How does a nanobody hold a surface that is part exposed strand and part helix, with greasy side chains lying among charged ones? Backbone wants hydrogen-bond partners, hydrocarbon wants cover, and charges are costly to bury. That was the problem posed by this site on coenzyme PQQ synthesis protein D from Pleurocapsales.

Here is the target sequence: MIEENQIHALDYLGLSAGVRLHWSEVRQQHWLLFPEGALALNSTAVAILAQCNGYHSFEAIATALEKQFSDVKESDLQDLLSYMMKRGLLINQAQL

And here is the starting nanobody: QVQLVESGGGLVQAGGSLRLSCAASGSIDSNNTMGWYRQAPGKQRELVATISSGGSINYADSVKGRFTISRDNAKNTVYLQMNSLKPEDTAVYYCRHESYHPYFMALYWGQGTQVTVSS

Structure prediction before any mutation:
Amino acid sequence: MIEENQIHALDYLGLSAGVRLHWSEVRQQHWLLFPEGALALNSTAVAILAQCNGYHSFEAIATALEKQFSDVKESDLQDLLSYMMKRGLLINQAQL
Amino acid sequence: QVQLVESGGGLVQAGGSLRLSCAASGSIDSNNTMGWYRQAPGKQRELVATISSGGSINYADSVKGRFTISRDNAKNTVYLQMNSLKPEDTAVYYCRHESYHPYFMALYWGQGTQVTVSS
Repeated sequence: MIEENQIHALDYLGLSAGVRLHWSEVRQQHWLLFPEGALALNSTAVAILAQCNGYHSFEAIATALEKQFSDVKESDLQDLLSYMMKRGLLINQAQL
Repeated sequence: QVQLVESGGGLVQAGGSLRLSCAASGSIDSNNTMGWYRQAPGKQRELVATISSGGSINYADSVKGRFTISRDNAKNTVYLQMNSLKPEDTAVYYCRHESYHPYFMALYWGQGTQVTVSS
């Protein structure tokens, strides 16, 4: 069942406290950093997470990425963001 | 999140043995690689050994034949049996957990356990 775990079009997602995007010049790699570890991000993930600042709806993010990346599907966006919410790396700002 | 707890470090005479353990807990994806890295004073952290959830193993040349990595998937625990220890093996040993997803690779580190080999 995916519907109960789906991010809704008007959800506003932001990074949790202590989680930040970081570009490493030495490693030539974007990271999402948090106390327990890090994610080594590809360019698509960076573009998605850079939009997760609490001021863009999921619908707006999906629309913007569709224009920027022709092969990114809404289901891929759902999978990534849902995974990160389950891990506590993203929060829904409207539900604080 | 994944939390890693190392144990088994200590002081040992050259030629001796130690067994390190690293228990992983939390949100653990079934397809992962665990391993050991070490950092001696004044040196960069270096790979020691890795083992995938499917059983693929790699060793650094400096430890081949002396160290054996193994894992218990049911306990999410990785072990490093270290035999014929040398003073050059003195370092903080860190457990590392990696999992792979279409858009990122997730990396977690333990706090480290000290291994000191006296001559």

Numbering runs sequentially along each chain, without an antibody scheme. Every structure and every effect of a change was inferred from a computer model, and none was measured.

At the start, the binder's CDR3 ran along a target strand, pairing backbones with A38, A40 and N42, and reached the helix carrying L80 and Y83. CDR1 lay near the target's R87. Each variant was built on the current lead, initially this design, and compared with it.

We begin in CDR1 with D29I, which was predicted to bind more weakly. The aspartate had formed a salt bridge with the target's R87 and a hydrogen bond with Y83. Isoleucine could make neither, and the model no longer placed the binder reliably.

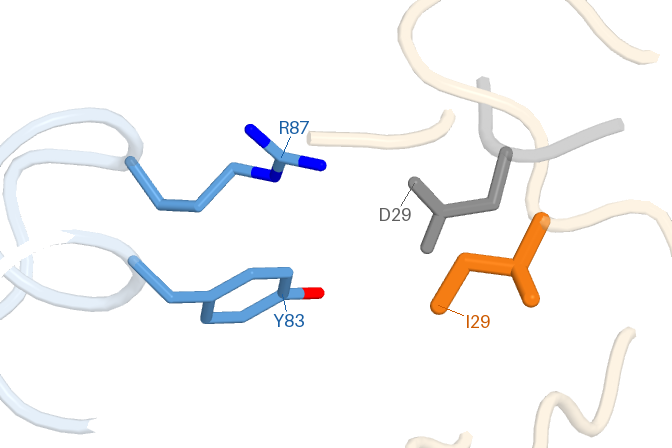
D29I is shown near the target's Y83 and R87, with the old side chain gray, the new one orange and target residues blue. The close-ups each come from a single predicted structure, whose polar contacts are dashed; the discussion ignores those that don't recur across predictions.

With H101V, in CDR3, computed binding went down sharply. Histidine had both rested against the target's Y83 and hydrogen-bonded to it. Valine lacks the ring and its polar atoms, which may explain why no dependable arrangement emerged.

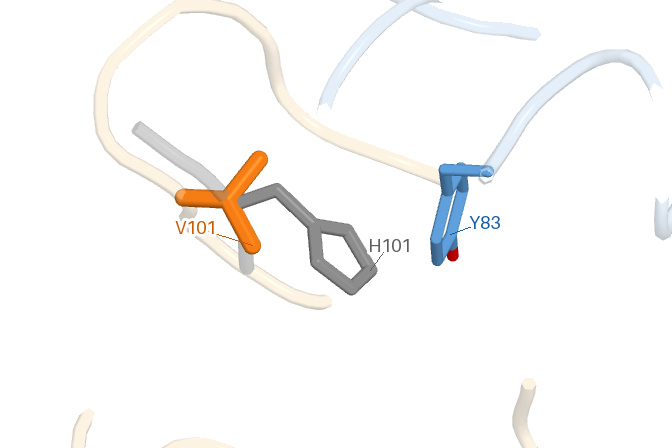
H101V is shown beside the target's Y83.

Y103W left predicted binding essentially unchanged. Tyrosine had touched the target's N42, T44, D76 and L80; tryptophan traded the first two for D79 while keeping the backbone bond to N42. Either ring seemed acceptable, and the starting design remained the current lead.

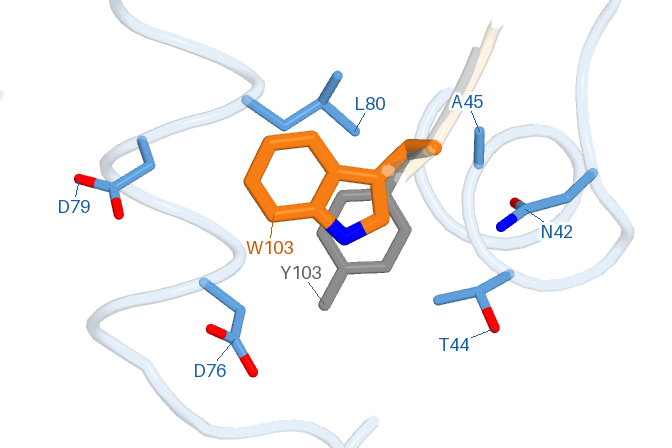
Y103W is shown among the target's N42, T44, D76, D79 and L80.

L107A was predicted to weaken binding. This CDR3 leucine had leaned on the target's W31 while its backbone paired with A38. The complex became uncertain, plausibly because a lone methyl group covers so little of a tryptophan.

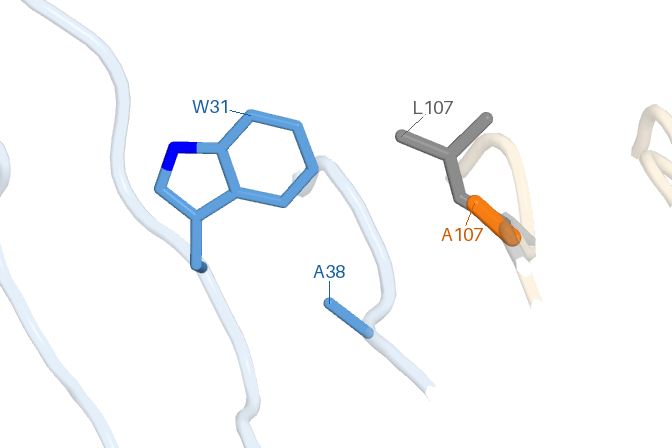
L107A is shown with the target's W31 and A38.

Y103T and M105I came together, and predicted binding improved. Threonine kept the backbone bond to the target's N42, giving up L80 and reaching A45. Isoleucine kept the backbone bond to A40 without methionine's side-chain contact. Elsewhere, the binder's H101 gained a hydrogen bond to D79 and its Y108 one to Y83, while its D29 and P102 lost theirs to Y83 and N42.

Both new residues are beta-branched, which suits an extended backbone, but neither could be credited alone. This variant became the current lead.

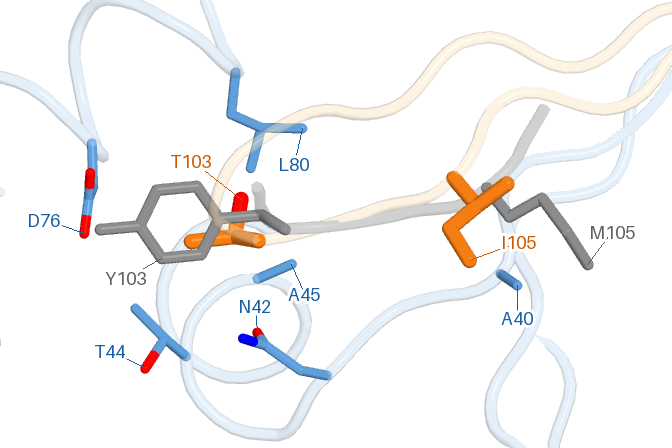
Y103T and M105I are shown with the target's A40, N42, T44, A45, D76 and L80.

For T103E with A106S, computed binding fell steeply, and the binder's position was unresolved. Glutamate would bring negative charge near the target's D76, which threonine had touched. Serine would put a hydroxyl where alanine had met Y83. Either could have been responsible.

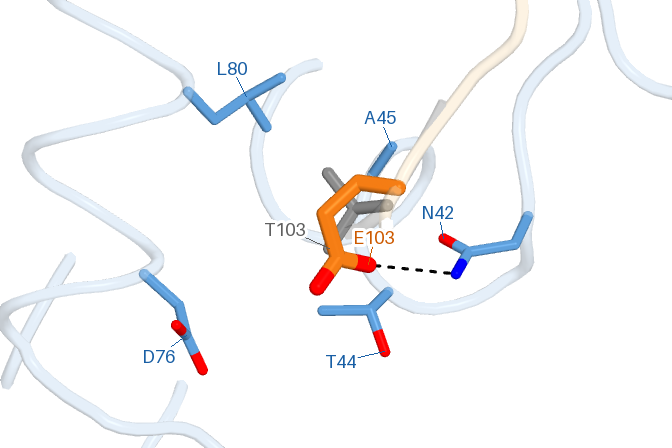
T103E is shown near the target's N42, T44, A45, D76 and L80.

The variant carrying S99T and F104V was predicted to bind far more weakly. The binder's S99 had no consistent target contact, whereas F104 had nestled among the target's L39, L41, L80 and Y83. No reliable complex emerged. I would suspect the loss of that ring, though the pair could not prove it.

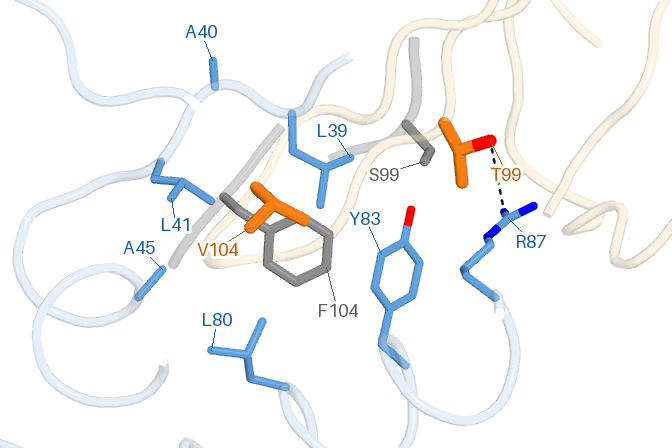
F104V and S99T are shown with the target's L39, L41, L80 and Y83.

S99P alone greatly reduced predicted binding and left the docking uncertain. Lost serine contacts could not explain this, since there were no steady ones. Proline restricts the backbone and removes an amide hydrogen, so it may have distorted CDR3.

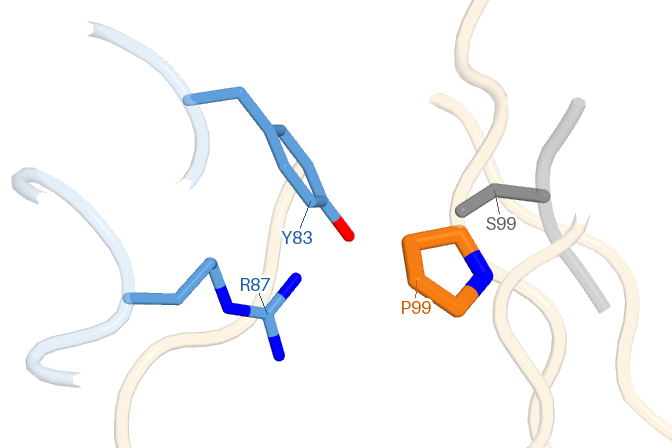
S99P is shown with the target's Y83 and R87.

Back in CDR1, D29L sent computed binding far down. The aspartate still had its salt bridge to the target's R87 in the current lead. Leucine offered that charge no partner, and the model found no convincing placement.

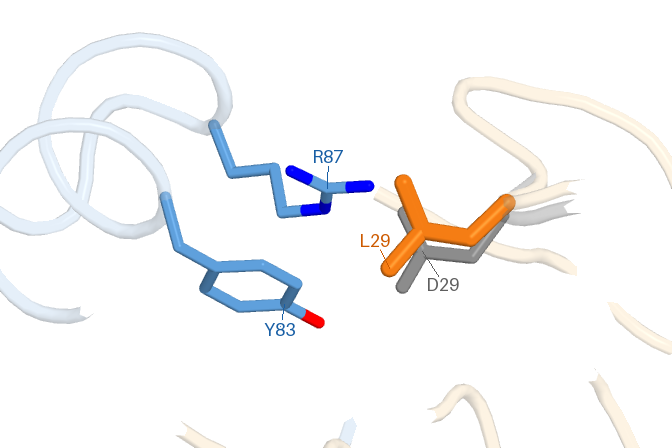
D29L, laid onto the earlier design's pose, is shown near the target's Y83 and R87.

L107F was predicted to strengthen binding. Phenylalanine made the same contacts as leucine, touching the target's W31 and pairing backbones with A38. A broad aromatic face presumably fitted the tryptophan better, and the change joined the current lead.

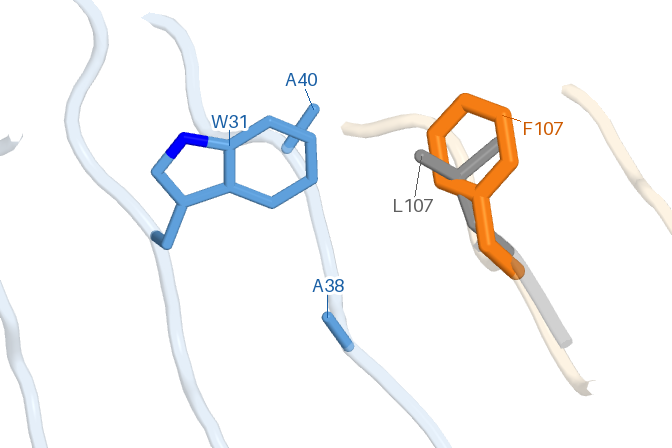
L107F is shown with the target's W31, A38 and A40.

Under F104Y, predicted binding was reduced. Tyrosine kept phenylalanine's neighbours and even added a hydrogen bond to the target's D79, but the binder's S27 slipped off R87 and its H101 lost close contact with D79. Perhaps accommodating the hydroxyl cost more than its bond repaid.

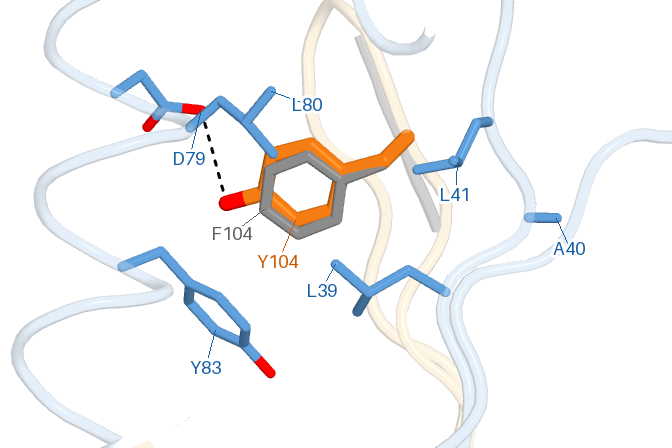
F104Y is shown among the target's L39, L41, D79, L80 and Y83.

S27T with I105Y made little difference to computed binding. In CDR1, threonine kept serine's contacts with the target's R87 but lost K86. Tyrosine at 105 preserved the backbone bond to A40, and the binder's W109 gained one to E36. Position 105 seemed to act mainly through its backbone. Neither change was kept.

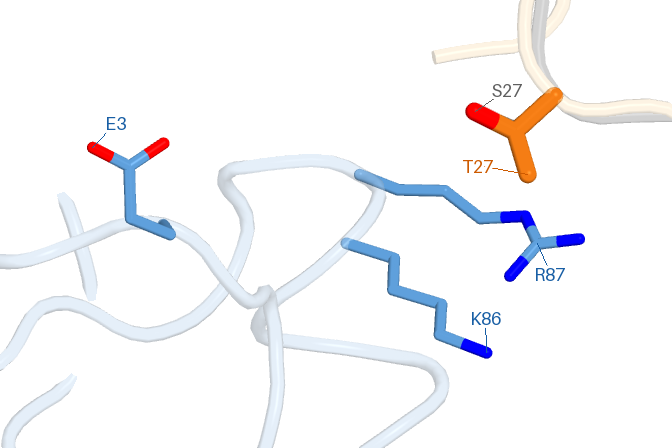
S27T is shown near the target's K86 and R87.

The D29G variant was predicted to bind more weakly. Glycine made no lasting contact, so the salt bridge to the target's R87 vanished, as did the binder's S27 contact with R87 and close H101 contact with D79. Like isoleucine and leucine, it lacked the charge that apparently helped here.

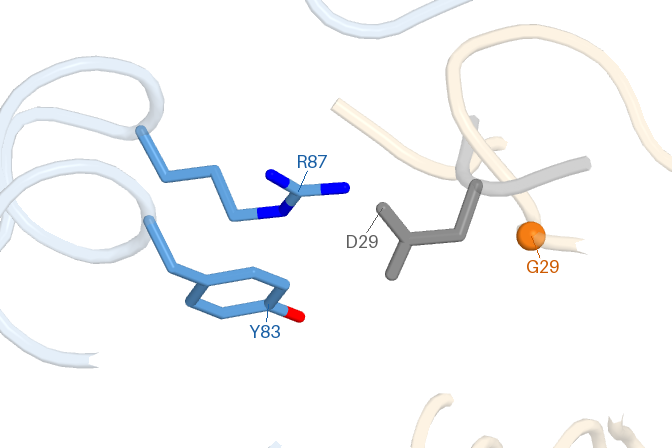
D29G is shown near the target's Y83 and R87.

With F107T, computed binding went down. The backbone bond to the target's A38 survived, but contact with W31 disappeared. As with alanine, the side chain was probably too small to cover that ring.

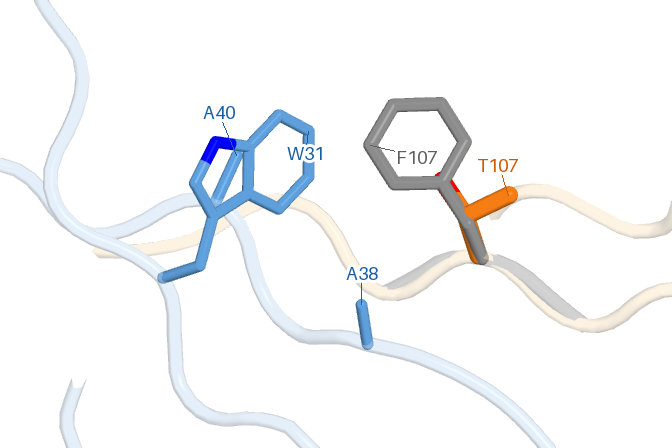
F107T is shown with the target's W31, A38 and A40.

Y108I was predicted to bind much more tightly. This CDR3 tyrosine had touched the target's F34 and E36 and hydrogen-bonded to Y83; isoleucine kept F34 and reached R87. The binder's framework residues V2 and W109 gained backbone bonds to R87 and E36, respectively, while its S27 and D29 let go of R87.

The smaller side chain may have let the framework settle closer, outweighing even the lost salt bridge. This became the current lead.

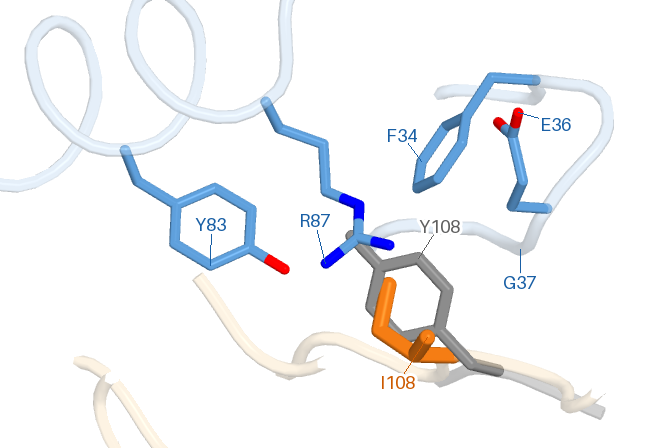
Y108I is shown among the target's F34, E36, Y83 and R87.

Combining F104L and I105L was predicted to weaken binding severely, and no trustworthy complex emerged. Leucine at 104 kept the greasy character but lacked the flat ring that had spanned the target's L39, L41, L80 and Y83. At 105, beside A40, beta-branching was lost. Their effects could not be separated.

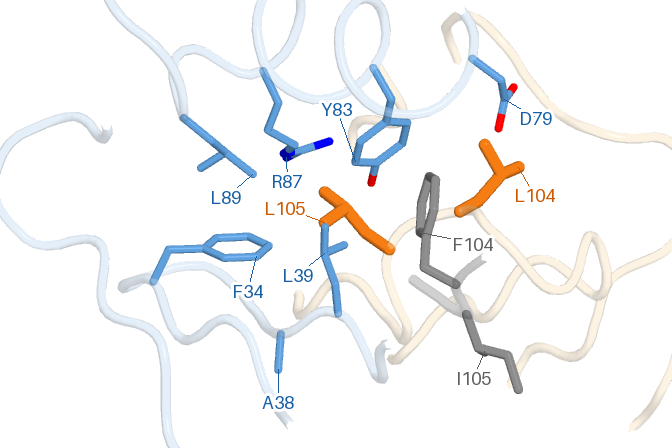
F104L and I105L, laid onto the earlier design's pose, are shown with the target's A38, L39, D79 and Y83.

After I105S with F107I, predicted binding was reduced. Both backbone bonds, to the target's A40 and A38, persisted, and isoleucine still touched W31, although the binder's H101 stopped resting on Y83. Poorer cover of the tryptophan or a more flexible strand might explain it.

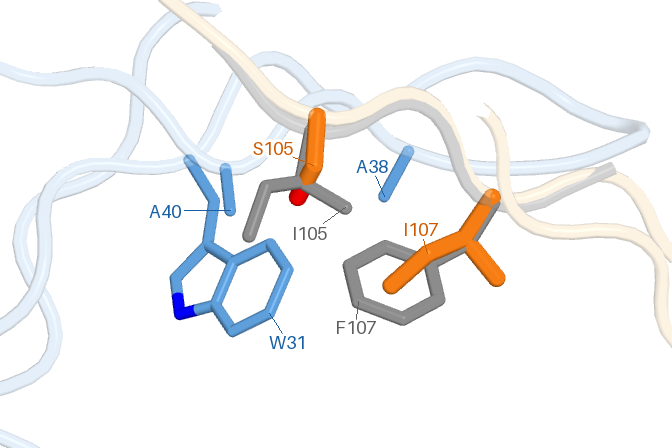
F107I and I105S are shown with the target's W31, A38 and A40.

P102I with A106L lowered computed binding substantially. Isoleucine made a backbone bond to the target's N42, which proline had only grazed, and leucine met L39 where alanine had met Y83. Meanwhile the binder lost the V2 bond to R87, the H101 bond to D79 and the T103 contact with D76. Extra bulk or lost proline rigidity may have shifted the loop.

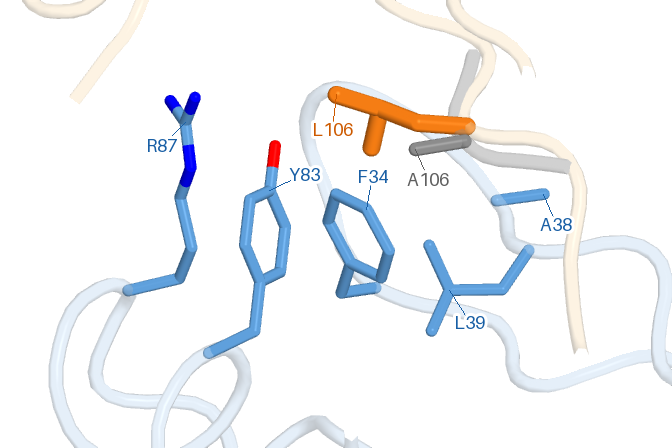
A106L is shown with the target's A38, L39, Y83 and R87.

The F104H variant was predicted to bind far more weakly, with no settled position on the target. Histidine kept a ring, but a smaller, polar one, probably ill suited to the target's L39, L41, L80 and Y83.

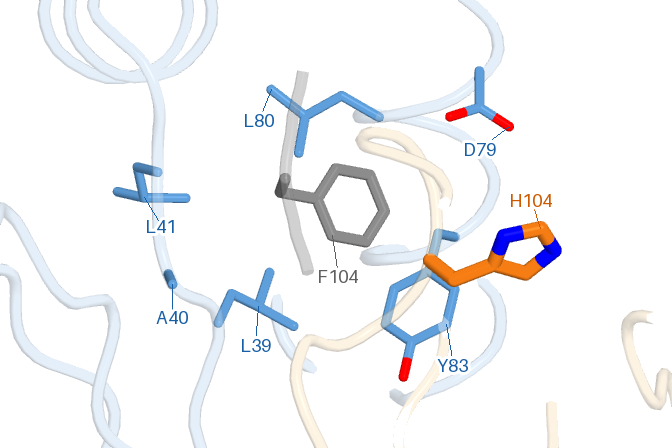
F104H, laid onto the earlier design's pose, is shown among the target's L39, L41, L80 and Y83.

The best design overall therefore carried Y103T, M105I, L107F and Y108I. It was predicted to bind much more tightly than the start, with a confidently modelled interface.

Its sequence was: QVQLVESGGGLVQAGGSLRLSCAASGSIDSNNTMGWYRQAPGKQRELVATISSGGSINYADSVKGRFTISRDNAKNTVYLQMNSLKPEDTAVYYCRHESYHPTFIAFIWGQGTQVTVSS

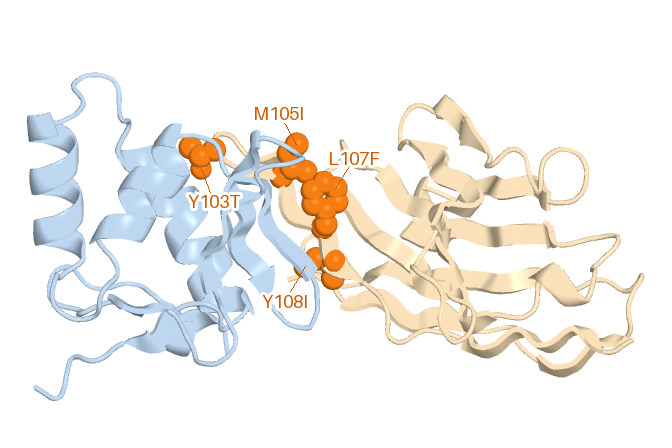
The whole final complex is shown with the target pale blue, the binder pale orange and side chains differing from the start as orange spheres.

So what did this target want? The predictions favored an extended CDR3 whose positions 103, 105 and 107 paired backbones with the target's N42, A40 and A38. They favored phenylalanine at 104 for the hydrophobic patch, another at 107 against W31, and isoleucine at 108 beside F34 and R87. Histidine suited 101, near the target's D79 and Y83. Positions 103 and 105 were more permissive, with threonine and isoleucine favored as a pair. Aspartate was preferred at 29, at least while it reached R87.

The predictions argued against polar rings at 104, small side chains at 107 and proline at 99. On the less certain evidence of paired changes, they also discouraged aliphatic residues at 104, negative charge at 103, and replacing P102 or A106.